Biochemist: The target is bacterial 50S ribosomal protein L30: MAEKTIRVRQTRSAIGQTKRQKDTLRALGLGRIGNSADHRADASTLGMLRAVAHLIQIEPQGAKG

The starting antibody Fv, numbered sequentially along each chain, is: VH: QVQLVQSGAEVKKPGASVKVSCKASGYTFTLSVMNWMRQAPGQGLEWMGWIITNSRFTTYADKFQGRVTFTLDTSISTAYMELSRLRSDDTAVYYCARLDYGIEAVDYWGQGTLVTVSS VL: DVVMTQSPLSLPVTLGQPASISCRSSQSVLRGKDDNYLHWYLQKPGQSPQLLIYLASNRASGVPDRFSGSGSGTDFTLKISRVEAEDVGVYYCMQDLLVPVTFGQGTKLEIK

Structural biologist: All structures and binding outcomes here are computed predictions, not assay measurements.

Biochemist: What does heavy V33K do? That CDR-H1 valine rests against target R50.

Structural biologist: It is predicted to diminish binding sharply, and the complex has no reliable pose. Lysine probably brings unwelcome bulk and positive charge up to the arginine. The starting design remains the incumbent.

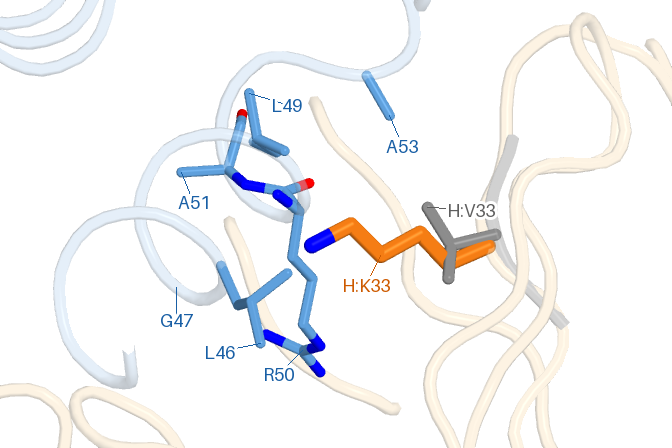
Heavy V33K is overlaid on the earlier pose, with the old side chain gray, the new one orange, and target residues including L46, R50 and A53 blue. Throughout, dashed lines are the polar contacts of just the one model drawn; a bond that most other predictions lack is treated as absent in the text.

Biochemist: And heavy Y101M, in CDR-H3? The tyrosine lies against target H54, and its backbone hydrogen-bonds to target Q21.

Structural biologist: Predicted affinity is higher, so this variant becomes the incumbent. Methionine keeps both contacts and also reaches target A53. A flexible chain may fit this helical surface better than a rigid ring.

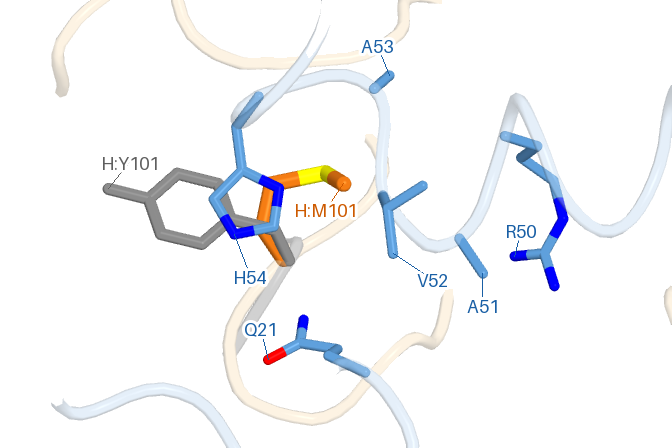
Heavy Y101M is shown with target Q21, A53 and H54.

Biochemist: Heavy T58P changes a CDR-H2 residue with no consistent target contact. Does it matter?

Structural biologist: The predicted effect is negative, so threonine stays. Proline makes no steady contact either, while light R31 settles against target T24. These contacts don't explain the loss.

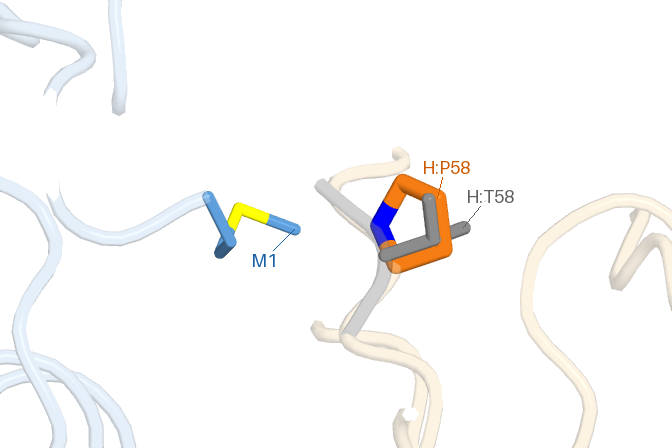
Heavy T58P is shown with target M1.

Biochemist: What about light L97N? This CDR-L3 leucine only grazes target A43 and G47.

Structural biologist: It is predicted to be neutral and isn't kept. Asparagine brushes those residues and target S44, and light R31 gains a hydrogen bond to the target G47 backbone. The side chain at light 97 seems to contribute little.

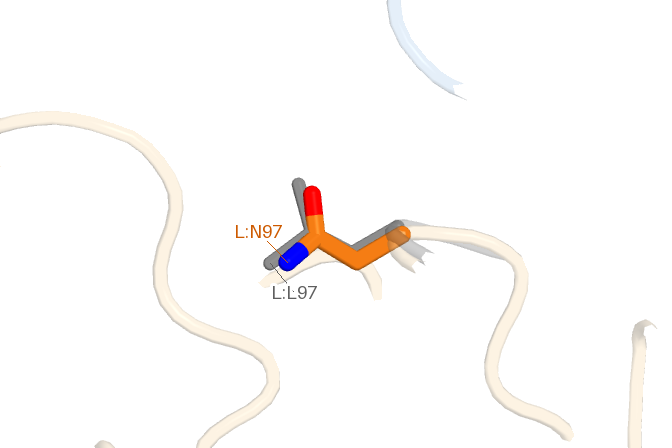
Light L97N is shown in close-up.

Biochemist: Next is heavy M101Y + light R31I. The methionine contacts target Q21, A53 and H54, while the CDR-L1 arginine skims target T24, S44, G47 and M48.

Structural biologist: This variant is expected to be a much weaker binder and is dropped. Tyrosine retains methionine's contacts and heavy E104 gains a hydrogen bond to target T18, but isoleucine finds no lasting partner. Restoring the ring and losing arginine's polar reach may both contribute.

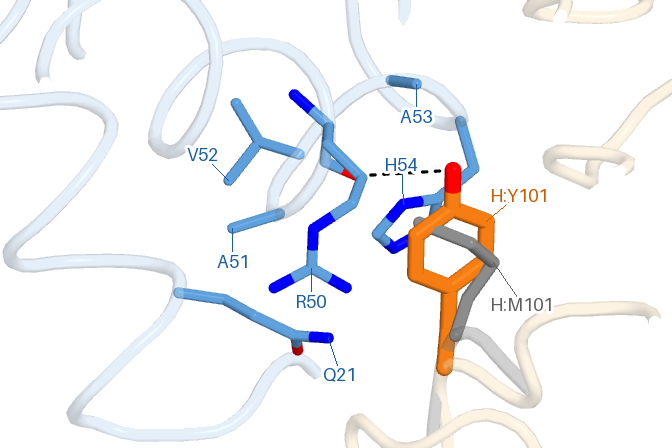
Heavy M101Y is shown with target Q21, A53 and H54.

Biochemist: How about heavy E104Y + light D35G? Both acids form salt bridges with target R20, and the glutamate also touches target Q21.

Structural biologist: The pair is predicted to be strongly deleterious, with no dependable pose, so both acids stay. Removing two negative partners of target R20 is the likely cause, though their shares can't be separated.

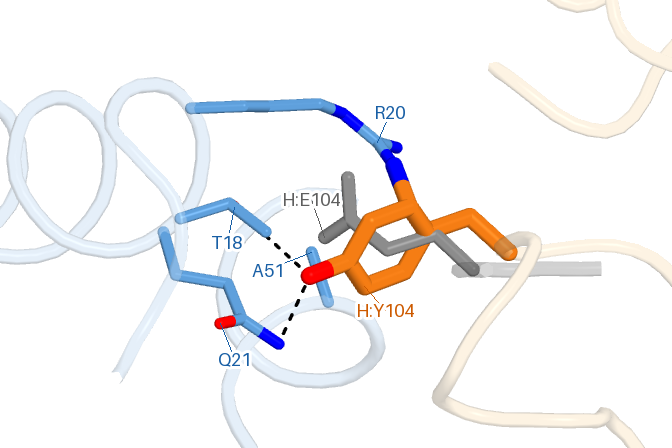
Heavy E104Y is shown with target T18, R20 and Q21.

Biochemist: And heavy M101S + heavy G102K? Methionine meets target Q21, A53 and H54, while glycine just brushes target T18 and R20.

Structural biologist: Predicted affinity is about unchanged, and the incumbent stands. Serine keeps the backbone bond to target Q21 and contact with H54, while lysine stays peripheral. Packing against target A53 from here appears dispensable, at least in this pair.

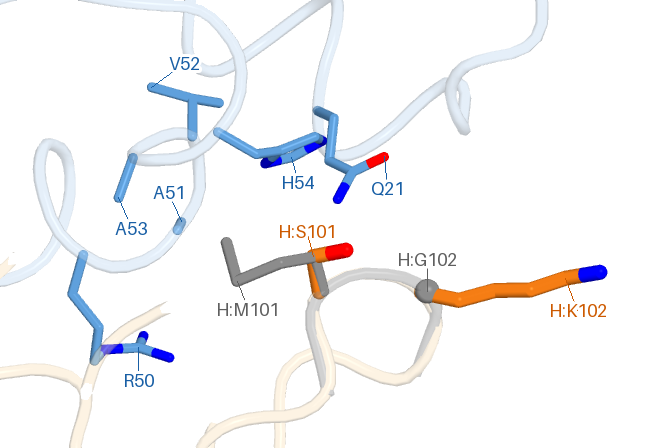
Heavy M101S + heavy G102K is shown with target Q21, A53 and H54.

Biochemist: What happens with heavy L99V + light A56G? The CDR-H3 leucine leans on target R50, and the CDR-L2 alanine has no regular target contact.

Structural biologist: Together they are predicted to boost binding, and both carry forward. Valine touches target R50 only lightly, a backbone hydrogen bond to that arginine shifts from light D96 to heavy E104, and heavy I52 gains contact with target L49. The smaller residues may let the loops settle, but neither mutation can be credited alone.

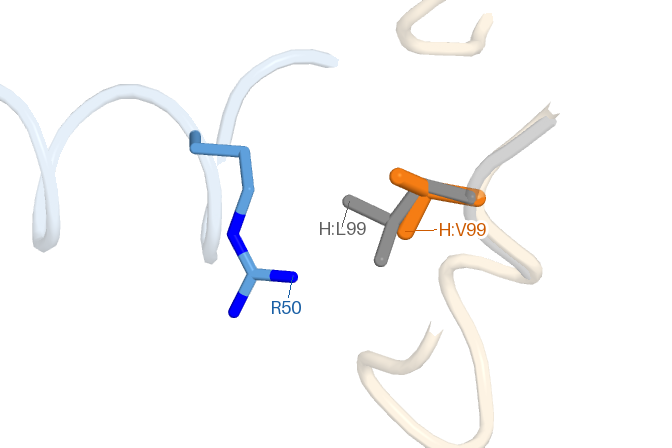
Heavy L99V is shown with target R50.

Biochemist: Then comes heavy N54Q + light L97S. The CDR-H2 asparagine hydrogen-bonds to the backbone of target A53 and I56, and the leucine skims target A43, S44 and G47.

Structural biologist: The predicted effect is neutral, and neither is adopted. Glutamine bonds to target T11 instead, while serine skims the same patch. Heavy L31 gains contact with target H54, but heavy I52 loses target L49 and light R31 loses its bond to target T24. Gains and losses may cancel.

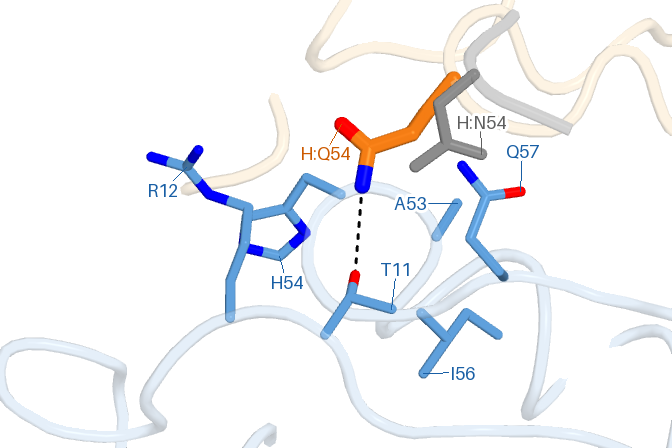
Heavy N54Q is shown with target T11, A53 and I56.

Biochemist: What does heavy T58P do on this incumbent, where threonine still lacks a steady target contact?

Structural biologist: Here it is predicted to be neutral, and it isn't kept. Proline remains uninvolved, while heavy S55 gains a hydrogen bond to the target I58 backbone. Its cost apparently depends on the surrounding sequence.

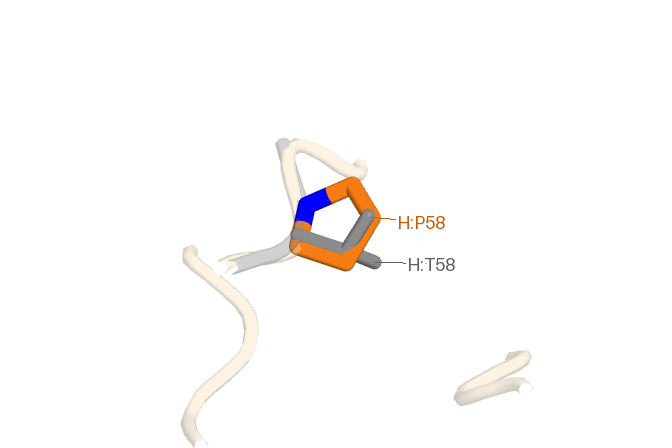
Heavy T58P is shown in close-up.

Biochemist: And heavy M101Q, replacing the methionine that contacts target Q21, A53 and H54?

Structural biologist: Predicted affinity is similar, so methionine stays. Glutamine keeps the bond to target Q21 and adds hydrogen bonds to target H54 and the backbone of R50 and A51. Heavy S55 bonds to target I58, but heavy E104 loses its bond to target R50. The new bonds may only repay that loss and the cost of shedding water.

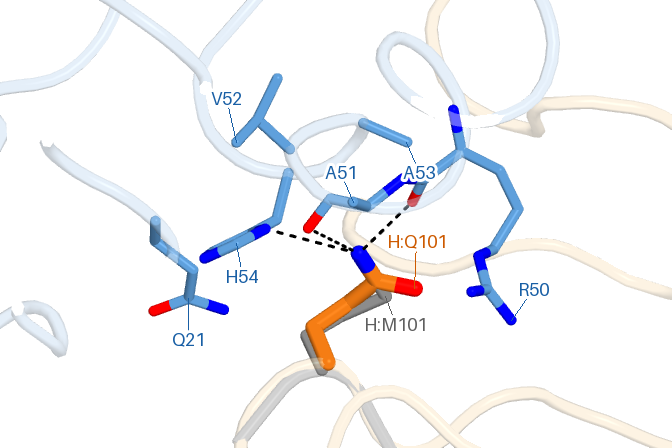
Heavy M101Q is shown with target Q21, R50, A51 and H54.

Biochemist: Heavy T53I alters another CDR-H2 threonine without a consistent target contact. What follows?

Structural biologist: The predicted effect is positive, making this the incumbent. Isoleucine has no steady contact itself, but heavy N54 gains a backbone hydrogen bond to target Q57, and heavy S55 bonds to the target I58 backbone. It may act indirectly, positioning the loop along the target strand.

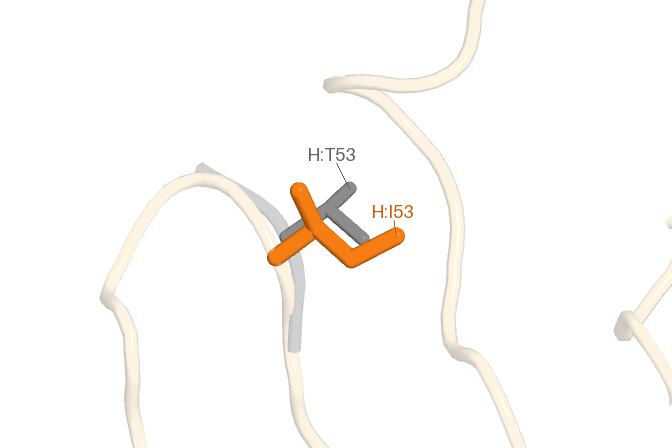
Heavy T53I is shown in close-up.

Biochemist: What about heavy I52E next door? That isoleucine nestles against target L49, A53 and I58.

Structural biologist: Predicted affinity is far lower, no trustworthy pose emerges, and the mutation is discarded. Burying a carboxylate in this hydrophobic patch is probably costly.

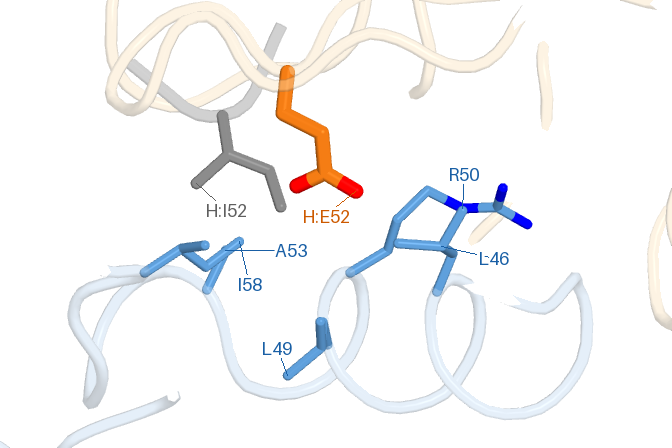
Heavy I52E is shown with target L49, A53 and I58.

Biochemist: And heavy W50R + light Y37H? The tryptophan covers target L46 and R50, and the tyrosine lies against target R20.

Structural biologist: They are predicted to diminish binding greatly, leaving the pose uncertain, and neither is kept. Replacing a broad ring with a positive charge beside target R50 is a plausible cause, although the histidine may contribute.

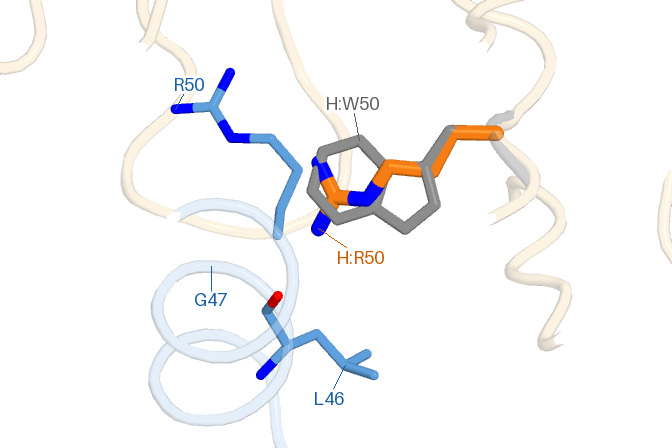
Heavy W50R is overlaid on the earlier pose with target L46, G47 and R50.

Biochemist: How does light Y37D fare, changing only that tyrosine against target R20?

Structural biologist: It is expected to be a weaker binder, so tyrosine stays. Aspartate forms salt bridges with target R20 and R50, and heavy E104 gains contacts with target T18 and Q21. However, heavy V99 loses its packing against target R50, and the positive light R31 comes close to target R20. Lost packing and repulsion may outweigh the bridges.

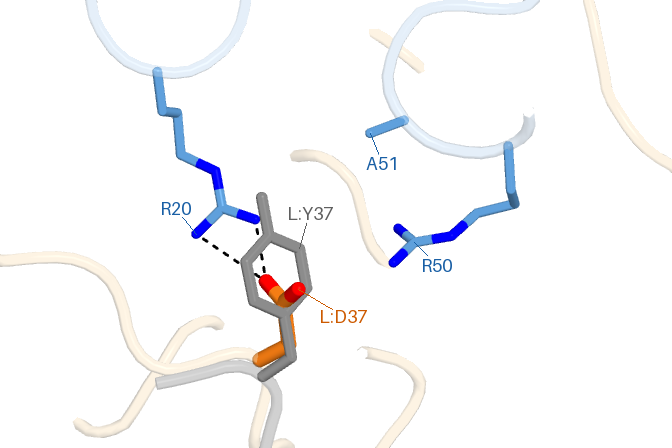
Light Y37D is shown with target R20, R50 and A51.

Biochemist: What of heavy W50Y + heavy E104Y? Tryptophan contacts target L46 and R50, while glutamate pairs with target R20 and bonds through its backbone to target R50.

Structural biologist: The predicted effect is strongly negative, and the incumbent holds. Heavy Y50 hydrogen-bonds to the target L46 backbone, heavy Y104 bonds to target R50, and both rings pack against that arginine. Yet target R20 loses its salt bridges to both heavy 104 and light D35, and heavy V99 and light R31 lose contacts too. The missing charge pairs probably matter, though neither mutation is isolated.

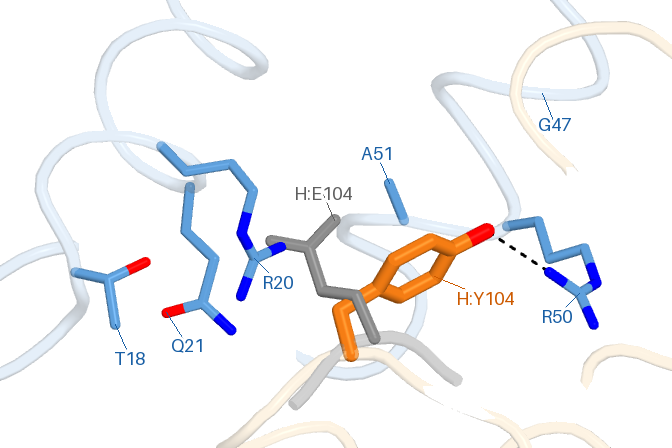
Heavy E104Y is shown with target R20, R50 and A51.

Biochemist: And heavy F57S + light D35R? Phenylalanine sits against target I6, L46 and I58, and aspartate pairs with target R20.

Structural biologist: This variant is predicted to be severely deleterious, lacks a reliable pose and is dropped. Serine likely leaves the hydrophobic patch uncovered, while arginine would repel target R20. Either could account for the loss.

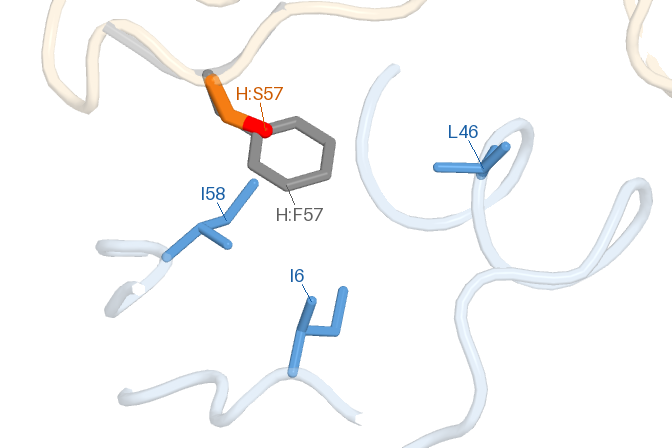
Heavy F57S is overlaid on the earlier pose with target I6, L46 and I58.

Biochemist: What does light L97P do, where leucine grazes target A43, S44 and G47?

Structural biologist: It is predicted to be neutral and isn't adopted. Proline presses against target G47 and R50, and light V99 against target A43. Meanwhile heavy W50 loses target L46, and heavy E104 and light R31 each lose a hydrogen bond. It looks like an even trade.

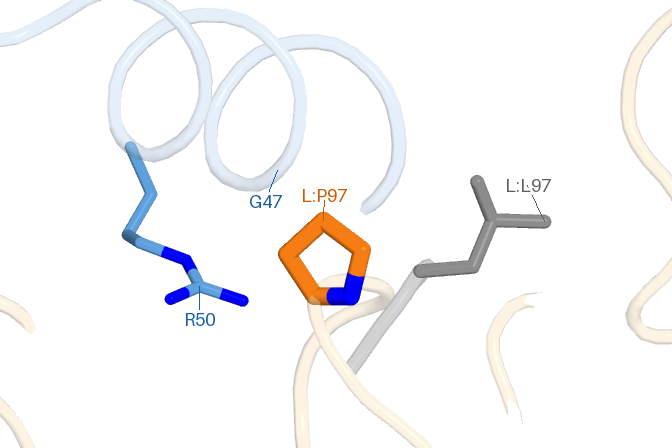
Light L97P is shown with target G47 and R50.

Biochemist: Which design is best overall?

Structural biologist: Heavy T53I + heavy L99V + heavy Y101M + light A56G has a confidently modelled interface and is expected to be a much stronger binder than the start: VH: QVQLVQSGAEVKKPGASVKVSCKASGYTFTLSVMNWMRQAPGQGLEWMGWIIINSRFTTYADKFQGRVTFTLDTSISTAYMELSRLRSDDTAVYYCARVDMGIEAVDYWGQGTLVTVSS VL: DVVMTQSPLSLPVTLGQPASISCRSSQSVLRGKDDNYLHWYLQKPGQSPQLLIYLGSNRASGVPDRFSGSGSGTDFTLKISRVEAEDVGVYYCMQDLLVPVTFGQGTKLEIK

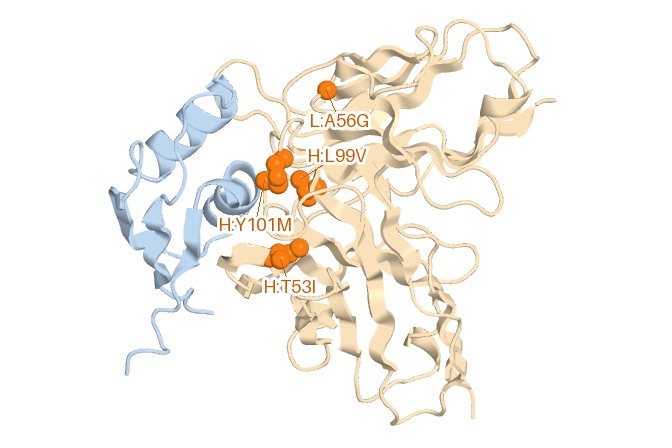
The final complex is shown with the target pale blue, the binder pale orange and the changed side chains as orange spheres.

Biochemist: So what does this target want from a binder?

Structural biologist: The predictions favor acids facing its two interface arginines: heavy E104 and light D35 at target R20, and light D96 at target R50. They also favor uncharged packing around those arginines, from light Y37 and heavy V33, W50 and V99. The target's I6, L46, L49, A53 and I58 suit hydrophobic partners such as heavy I52 and F57, with heavy N54 and S55 hydrogen-bonding along the adjacent backbone, apparently helped by heavy I53. Methionine or glutamine is favored over tyrosine at heavy 101, while light 97 tolerates variety.

The predictions argue against adding positive charge near either arginine, putting charge in the hydrophobic patch, or giving up aromatic packing merely to add salt bridges.